The target is 5-hydroxyisourate hydrolase: MTGYLTTHVLDTARGCPAKGIRIELFRLQGDSRQHLVSLVTNDDGRTDQQILPEDAFEPGTYELVFHAGEYLDAIGVAPETPRFLDVIPIRFGMSEATHYHVPLLLSPFGYSTYRGS

The starting design is a 64-residue minibinder: GEYVLLRVSREEFERLARLYREDPEREFLVFYLNKQGNPAQGLFRILELAPVSDDYFLVWFKRV

Folding the sequences together gives this model.
Amino acid sequence: MTGYLTTHVLDTARGCPAKGIRIELFRLQGDSRQHLVSLVTNDDGRTDQQILPEDAFEPGTYELVFHAGEYLDAIGVAPETPRFLDVIPIRFGMSEATHYHVPLLLSPFGYSTYRGS
Amino acid sequence: GEYVLLRVSREEFERLARLYREDPEREFLVFYLNKQGNPAQGLFRILELAPVSDDYFLVWFKRV
């Protein structure tokens, strides 16, 4: 059994993967919030590496931070000040050493996340 | 298009999820409406299976 974390970002407004969105991973322990990695999505809206690879995996509480506002700026979506959806934090637990898939469906004024496959 | 997004029934979603677990590269003949609103078809692979809510299931397909 091996644990690892993956994600996937899909732009529902444009009907395509969200290429070039910056994603950060944090681990929470007690009062600390430790930054682990920063990655950018590829052409398929995935990351080229597992966000948390097998050799670094530990059960615990984690947070993915999706920089939606930067992405919207980069693709030329008209600015808002502040943007309705700018930084999207998703906190979740990984209790077992198994595969966790935590994607983001990004819509104009909403988003969805779920434990996927 | 390169991508097709379909809303499917719970039953069809579960069938597609099983097929995806068996072979993530499985190809499907997908029927859809193109940008002009006309029937179209093509070979696709599953890109993402999205169980958005109890009554709302989406499947993203990428053209082979």

The site on the target combines strand residues, including His8, Leu10, Cys16, Pro17 and His101, with loop residues such as Asp44, Arg46 and Tyr114. The binder meets it mainly through its first, third and fourth strands. Each variant is compared with the baseline, the best design so far. All structures and outcomes here are computed, and none has been confirmed by experiment.

## W60R

Is it true that W60R leaves binding unaffected?

Prediction: No, binding drops sharply. Trp60, on the binder's fourth strand, lies against the target's Leu10, Thr12, Gly15 and Cys16. With arginine, the binder cannot be placed reliably. A flexible, charged side chain is probably a poor substitute for a broad ring on this uncharged patch.

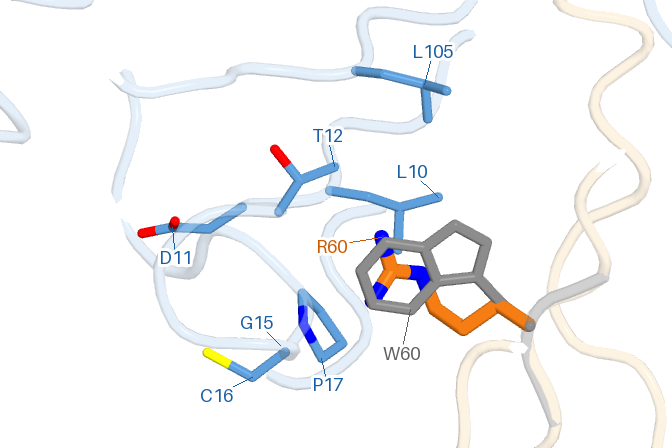
W60R is laid onto the earlier design's pose, with the old side chain gray, the new one orange, and target residues including Leu10, Thr12 and Cys16 blue. Throughout, dashed lines are the polar contacts of just the one model drawn; the description keeps to bonds found in a majority of the models.

## Y3R

Is the Y3R variant a better binder than the baseline?

Prediction: No, it is a much poorer one. Tyr3, on the binder's first strand, rests against the target's Cys16 and Pro17, and arginine leaves the binding arrangement uncertain. Aromatic rings often sit well against proline, which may be what is lost.

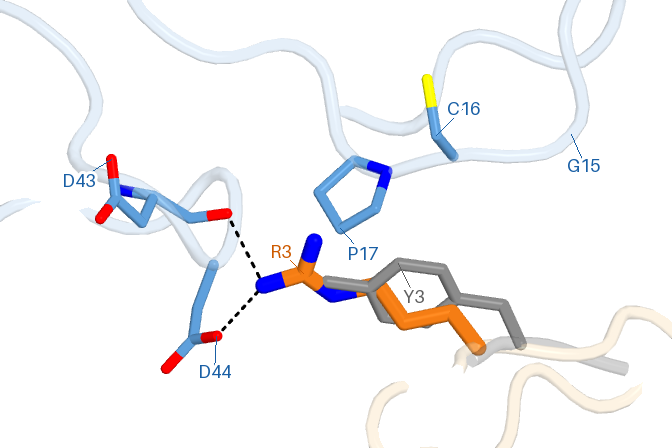
Y3R is shown with the target's Cys16, Pro17 and Asp44.

## L58W

Relative to the baseline, would L58W raise or lower binding?

Prediction: Neither, so the edit is not kept. Leu58, on the binder's fourth strand, only grazes the target's Leu105, and tryptophan finds no consistent partner. The added bulk appears to go unused.

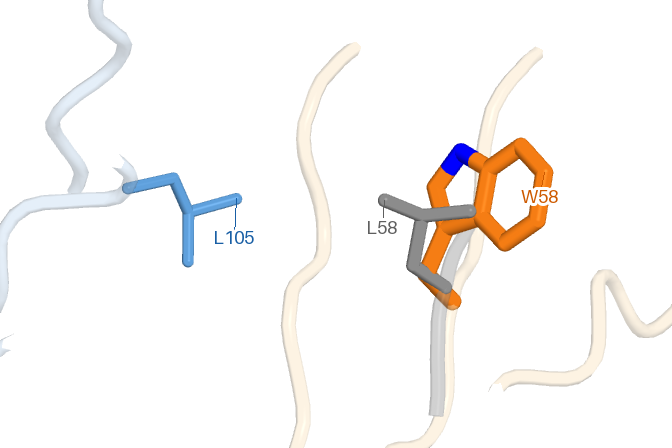
L58W is shown with the target's Leu105.

## A50Y

What does A50Y do to the strength of the complex?

Prediction: It weakens it greatly. Ala50, on the binder's third strand, sits against the target's Tyr114. With tyrosine in its place, no convincing complex forms, perhaps because a space that suits a methyl group cannot take a ring.

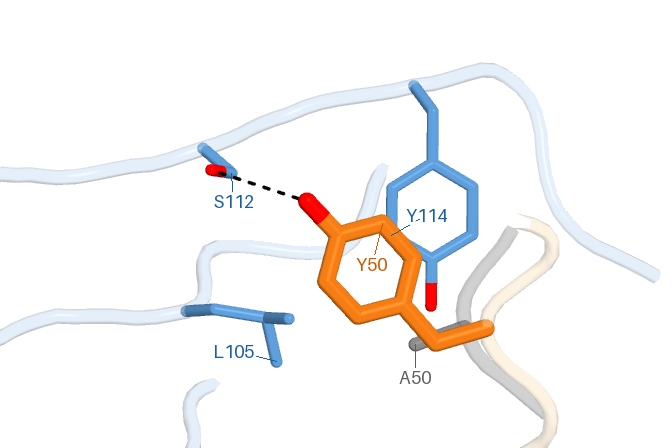
A50Y is shown with the target's Leu105, Ser112 and Tyr114.

## E48F

Briefly: E48F and binding?

Prediction: It impairs binding severely. Glu48, on the binder's third strand, hydrogen-bonds to the target's His8, His101 and Tyr114 while touching Leu10 and Pro103. A phenylalanine side chain cannot make those bonds, a likely reason why the binder no longer has a dependable position.

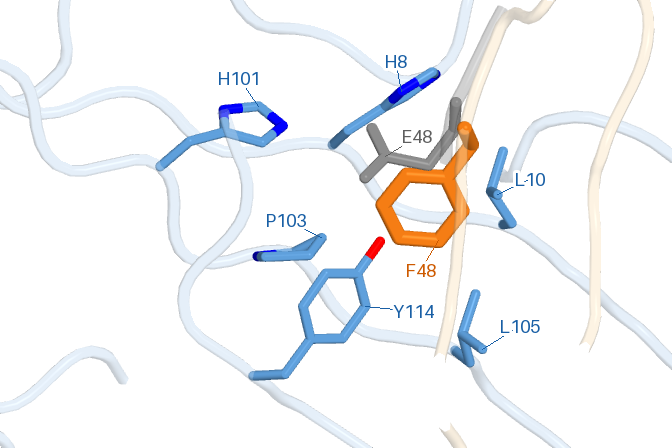
E48F is shown with the target's His8, His101 and Tyr114.

## E48L

Hypothetically, would E48L make binding worse or better?

Prediction: Much worse. Leucine is closer in size to the binder's Glu48, yet the modelled complex is again unreliable. This suggests that the trouble goes beyond bulk, and that the target's histidines and tyrosine need a polar partner.

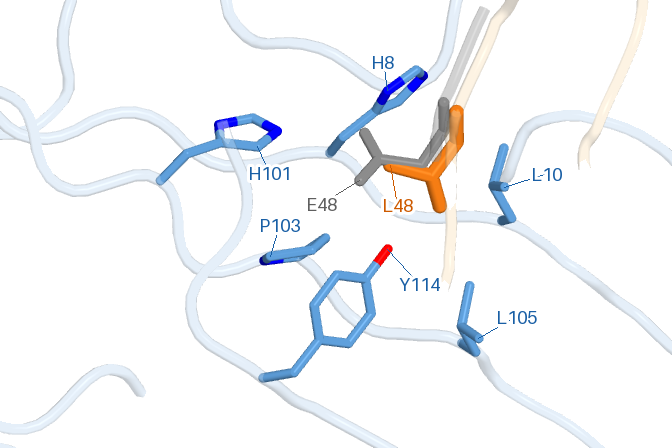
E48L is shown with the target's His8, Leu10, His101 and Tyr114.

## P51F

Would P51F leave binding as it is?

Prediction: No, binding drops. Pro51, on the binder's third strand, lies against the target's Tyr114, which phenylalanine only brushes. The binder's Ala50 gains a contact with the target's Leu105, but that apparently does not make up for losing the fit of the compact proline ring.

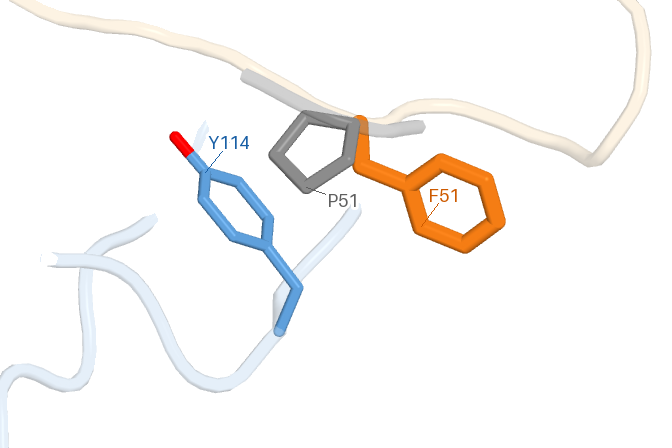
P51F is shown with the target's Tyr114.

## E48Q

Does the E48Q variant bind better than the baseline?

Prediction: No, it binds far more poorly. Glutamine has nearly the shape of the binder's Glu48 and can hydrogen-bond, yet it gives no trustworthy arrangement. The target's His8, His101 and Tyr114 may need the negative charge, or the paired acceptor oxygens, of a carboxylate.

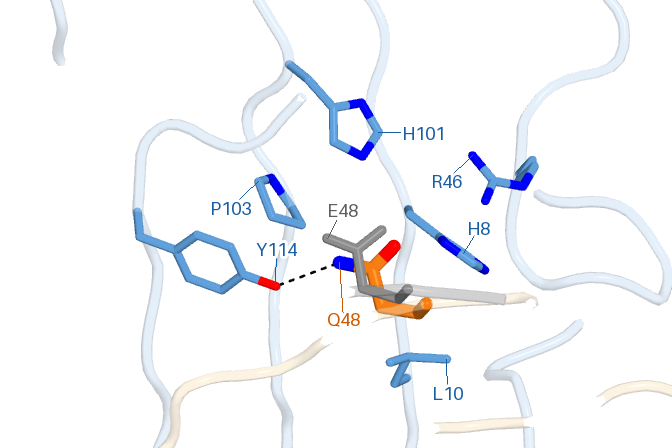
E48Q is shown with the target's His8, Arg46, His101 and Tyr114.

## E48T

Should we expect E48T to raise or lower binding?

Prediction: Lower it, and by a lot. The binder's placement becomes uncertain. Threonine is polar, but it is shorter than glutamate and uncharged, so it probably cannot bridge the target's His8, His101 and Tyr114.

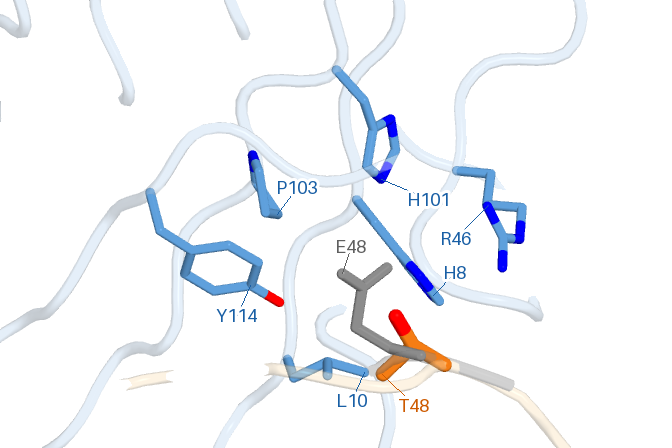
E48T is shown with the target's His8, Arg46, His101 and Tyr114.

## L47F

How does L47F change the strength of the complex?

Prediction: It strengthens it, and this variant becomes the baseline. Leu47, on the binder's third strand, touches the target's His8 and makes a backbone hydrogen bond to Arg46. Phenylalanine keeps both and also reaches the target's Leu10, Pro17 and Asp44. The larger ring seems to cover surface that leucine leaves open.

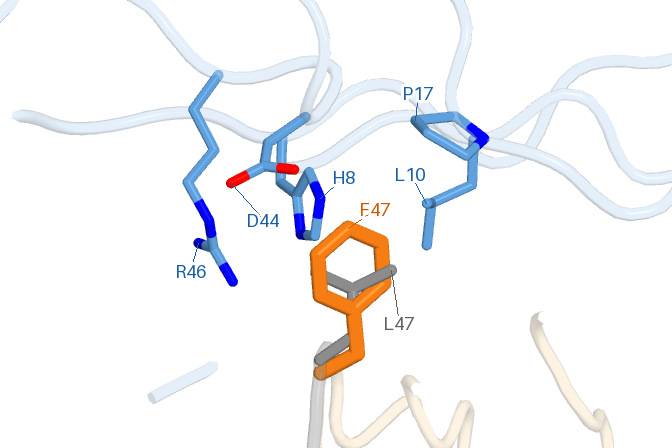
L47F is shown with the target's His8, Leu10, Pro17, Asp44 and Arg46.

## E48L beside Phe47

In brief: what does E48L do now that the binder carries Phe47?

Prediction: It impairs binding severely. In this baseline, the binder's Glu48 still hydrogen-bonds to the target's His8, His101 and Tyr114, and leucine again leaves the complex ill-defined. Better packing next door does not appear to replace those bonds.

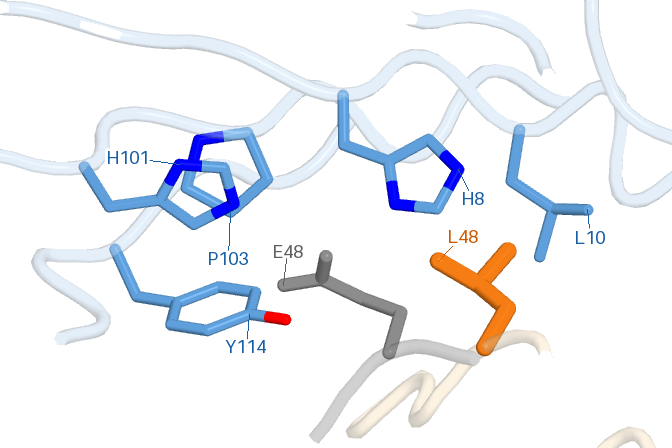
E48L is shown with the target's His8, His101, Pro103 and Tyr114.

## P51I

Would P51I make this design worse or better at binding?

Prediction: Far worse. Isoleucine replaces the binder's Pro51, which rests on the target's Tyr114, and no reliable complex emerges. Since phenylalanine also loses ground here, hydrophobicity alone seems insufficient. Proline's compact shape or its restraint on the backbone may matter.

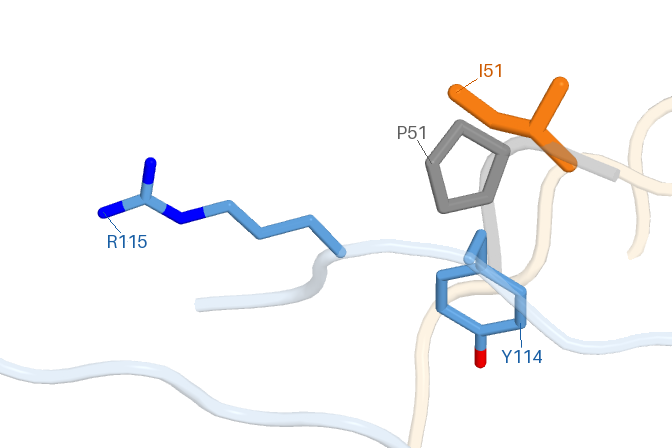
P51I is shown with the target's Tyr114 and Arg115.

## L49F

Is it true that L49F makes no difference to binding?

Prediction: No, binding falls steeply. Leu49, on the binder's third strand, only skims the target's Tyr114. Phenylalanine gains a backbone hydrogen bond to that tyrosine, but the binder's Glu48 loses its hydrogen bond to it and Ala50 loses its contact. The strand may sit differently against Tyr114, giving up more than it gains.

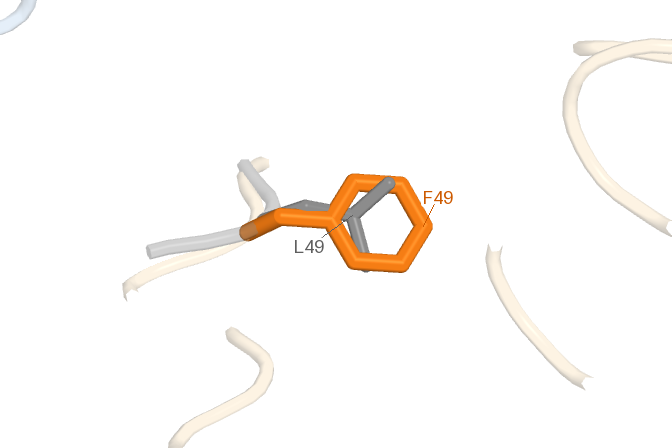
L49F is shown with no target residue close enough to draw.

## E48Q beside Phe47

Is the E48Q variant a better binder than the Phe47 baseline?

Prediction: No, it is much poorer. The binder's Glu48 bonds with the target's His8, His101 and Tyr114, whereas glutamine leaves the whole placement in doubt. Seeing this in both backgrounds supports the idea that the carboxylate itself matters.

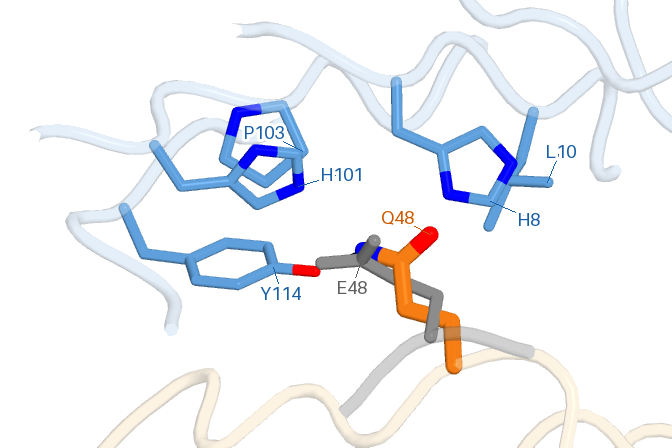
E48Q is shown with the target's His8, Leu10, His101 and Tyr114.

## Y20R

Compared with the baseline, does Y20R raise or lower binding?

Prediction: It lowers it. Tyr20, on the binder's first helix, leans on the target's Ser117. Arginine instead hydrogen-bonds to that serine's side chain and backbone. The contacts do not explain the drop, though bonds to a chain's last residue may be worth little in competition with water.

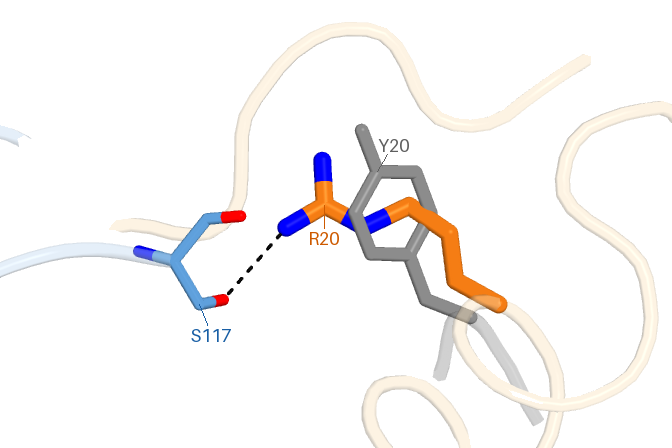
Y20R is shown with the target's Ser117.

## L5V

What does L5V do to the strength of the complex?

Prediction: It strengthens it, and the edit is kept. Neither leucine nor valine at this position on the binder's first strand makes lasting contact with the target, so the contacts offer no explanation. Valine generally favors strands and might help indirectly by steadying the binder's sheet.

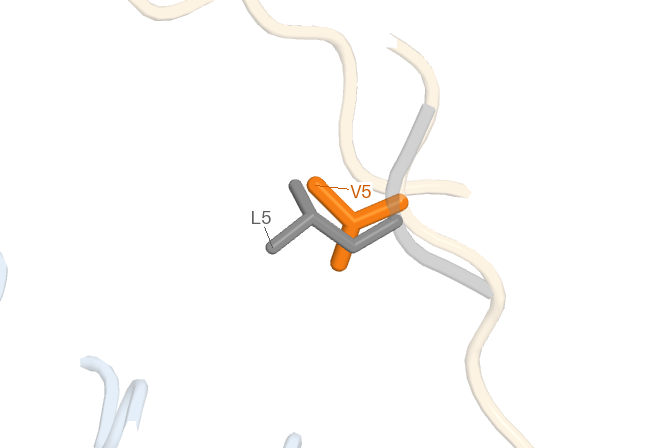
L5V is shown with no target residue close enough to draw.

## What this target wants

The best design carries L47F and L5V and is predicted to bind far better than the starting one: GEYVVLRVSREEFERLARLYREDPEREFLVFYLNKQGNPAQGLFRIFELAPVSDDYFLVWFKRV

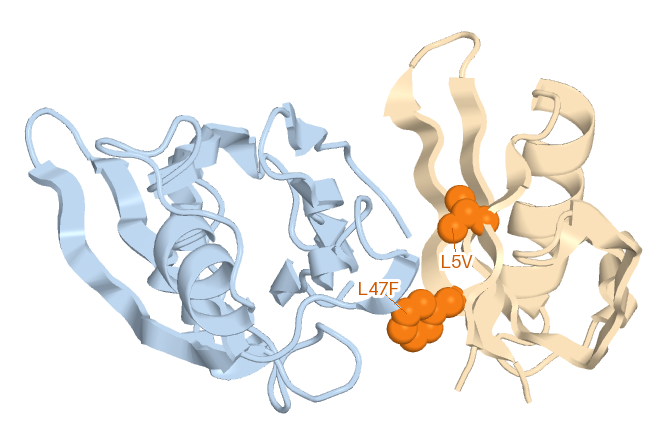
The final complex is shown with the target pale blue, the binder pale orange, and the side chains changed by L47F and L5V as orange spheres.

The final interface is confidently modelled, and much of it runs along the binder's third strand. There the predictions favor glutamate at position 48, facing the target's His8, His101 and Tyr114, over every replacement tried. At binder position 47 they favor phenylalanine, which reaches more of the target than leucine does. The binder's compact Ala50 and Pro51 suit the surface of the target's Tyr114.

On the other strands, the predictions favor keeping the binder's aromatic Tyr3 and Trp60 over the patch around the target's Cys16. The binder's Lys62 forms a salt bridge with the target's Asp44, though no variant tests its value. Valine is preferred to leucine at binder position 5, without a direct contact to account for it.

The edits to avoid in the binder, by these predictions, are neutral replacements for Glu48, larger side chains at positions 49 to 51, and arginine in place of Tyr3, Tyr20 or Trp60. Extra bulk or a new hydrogen bond is not enough by itself: the added contacts that the predictions favor leave the existing ones intact.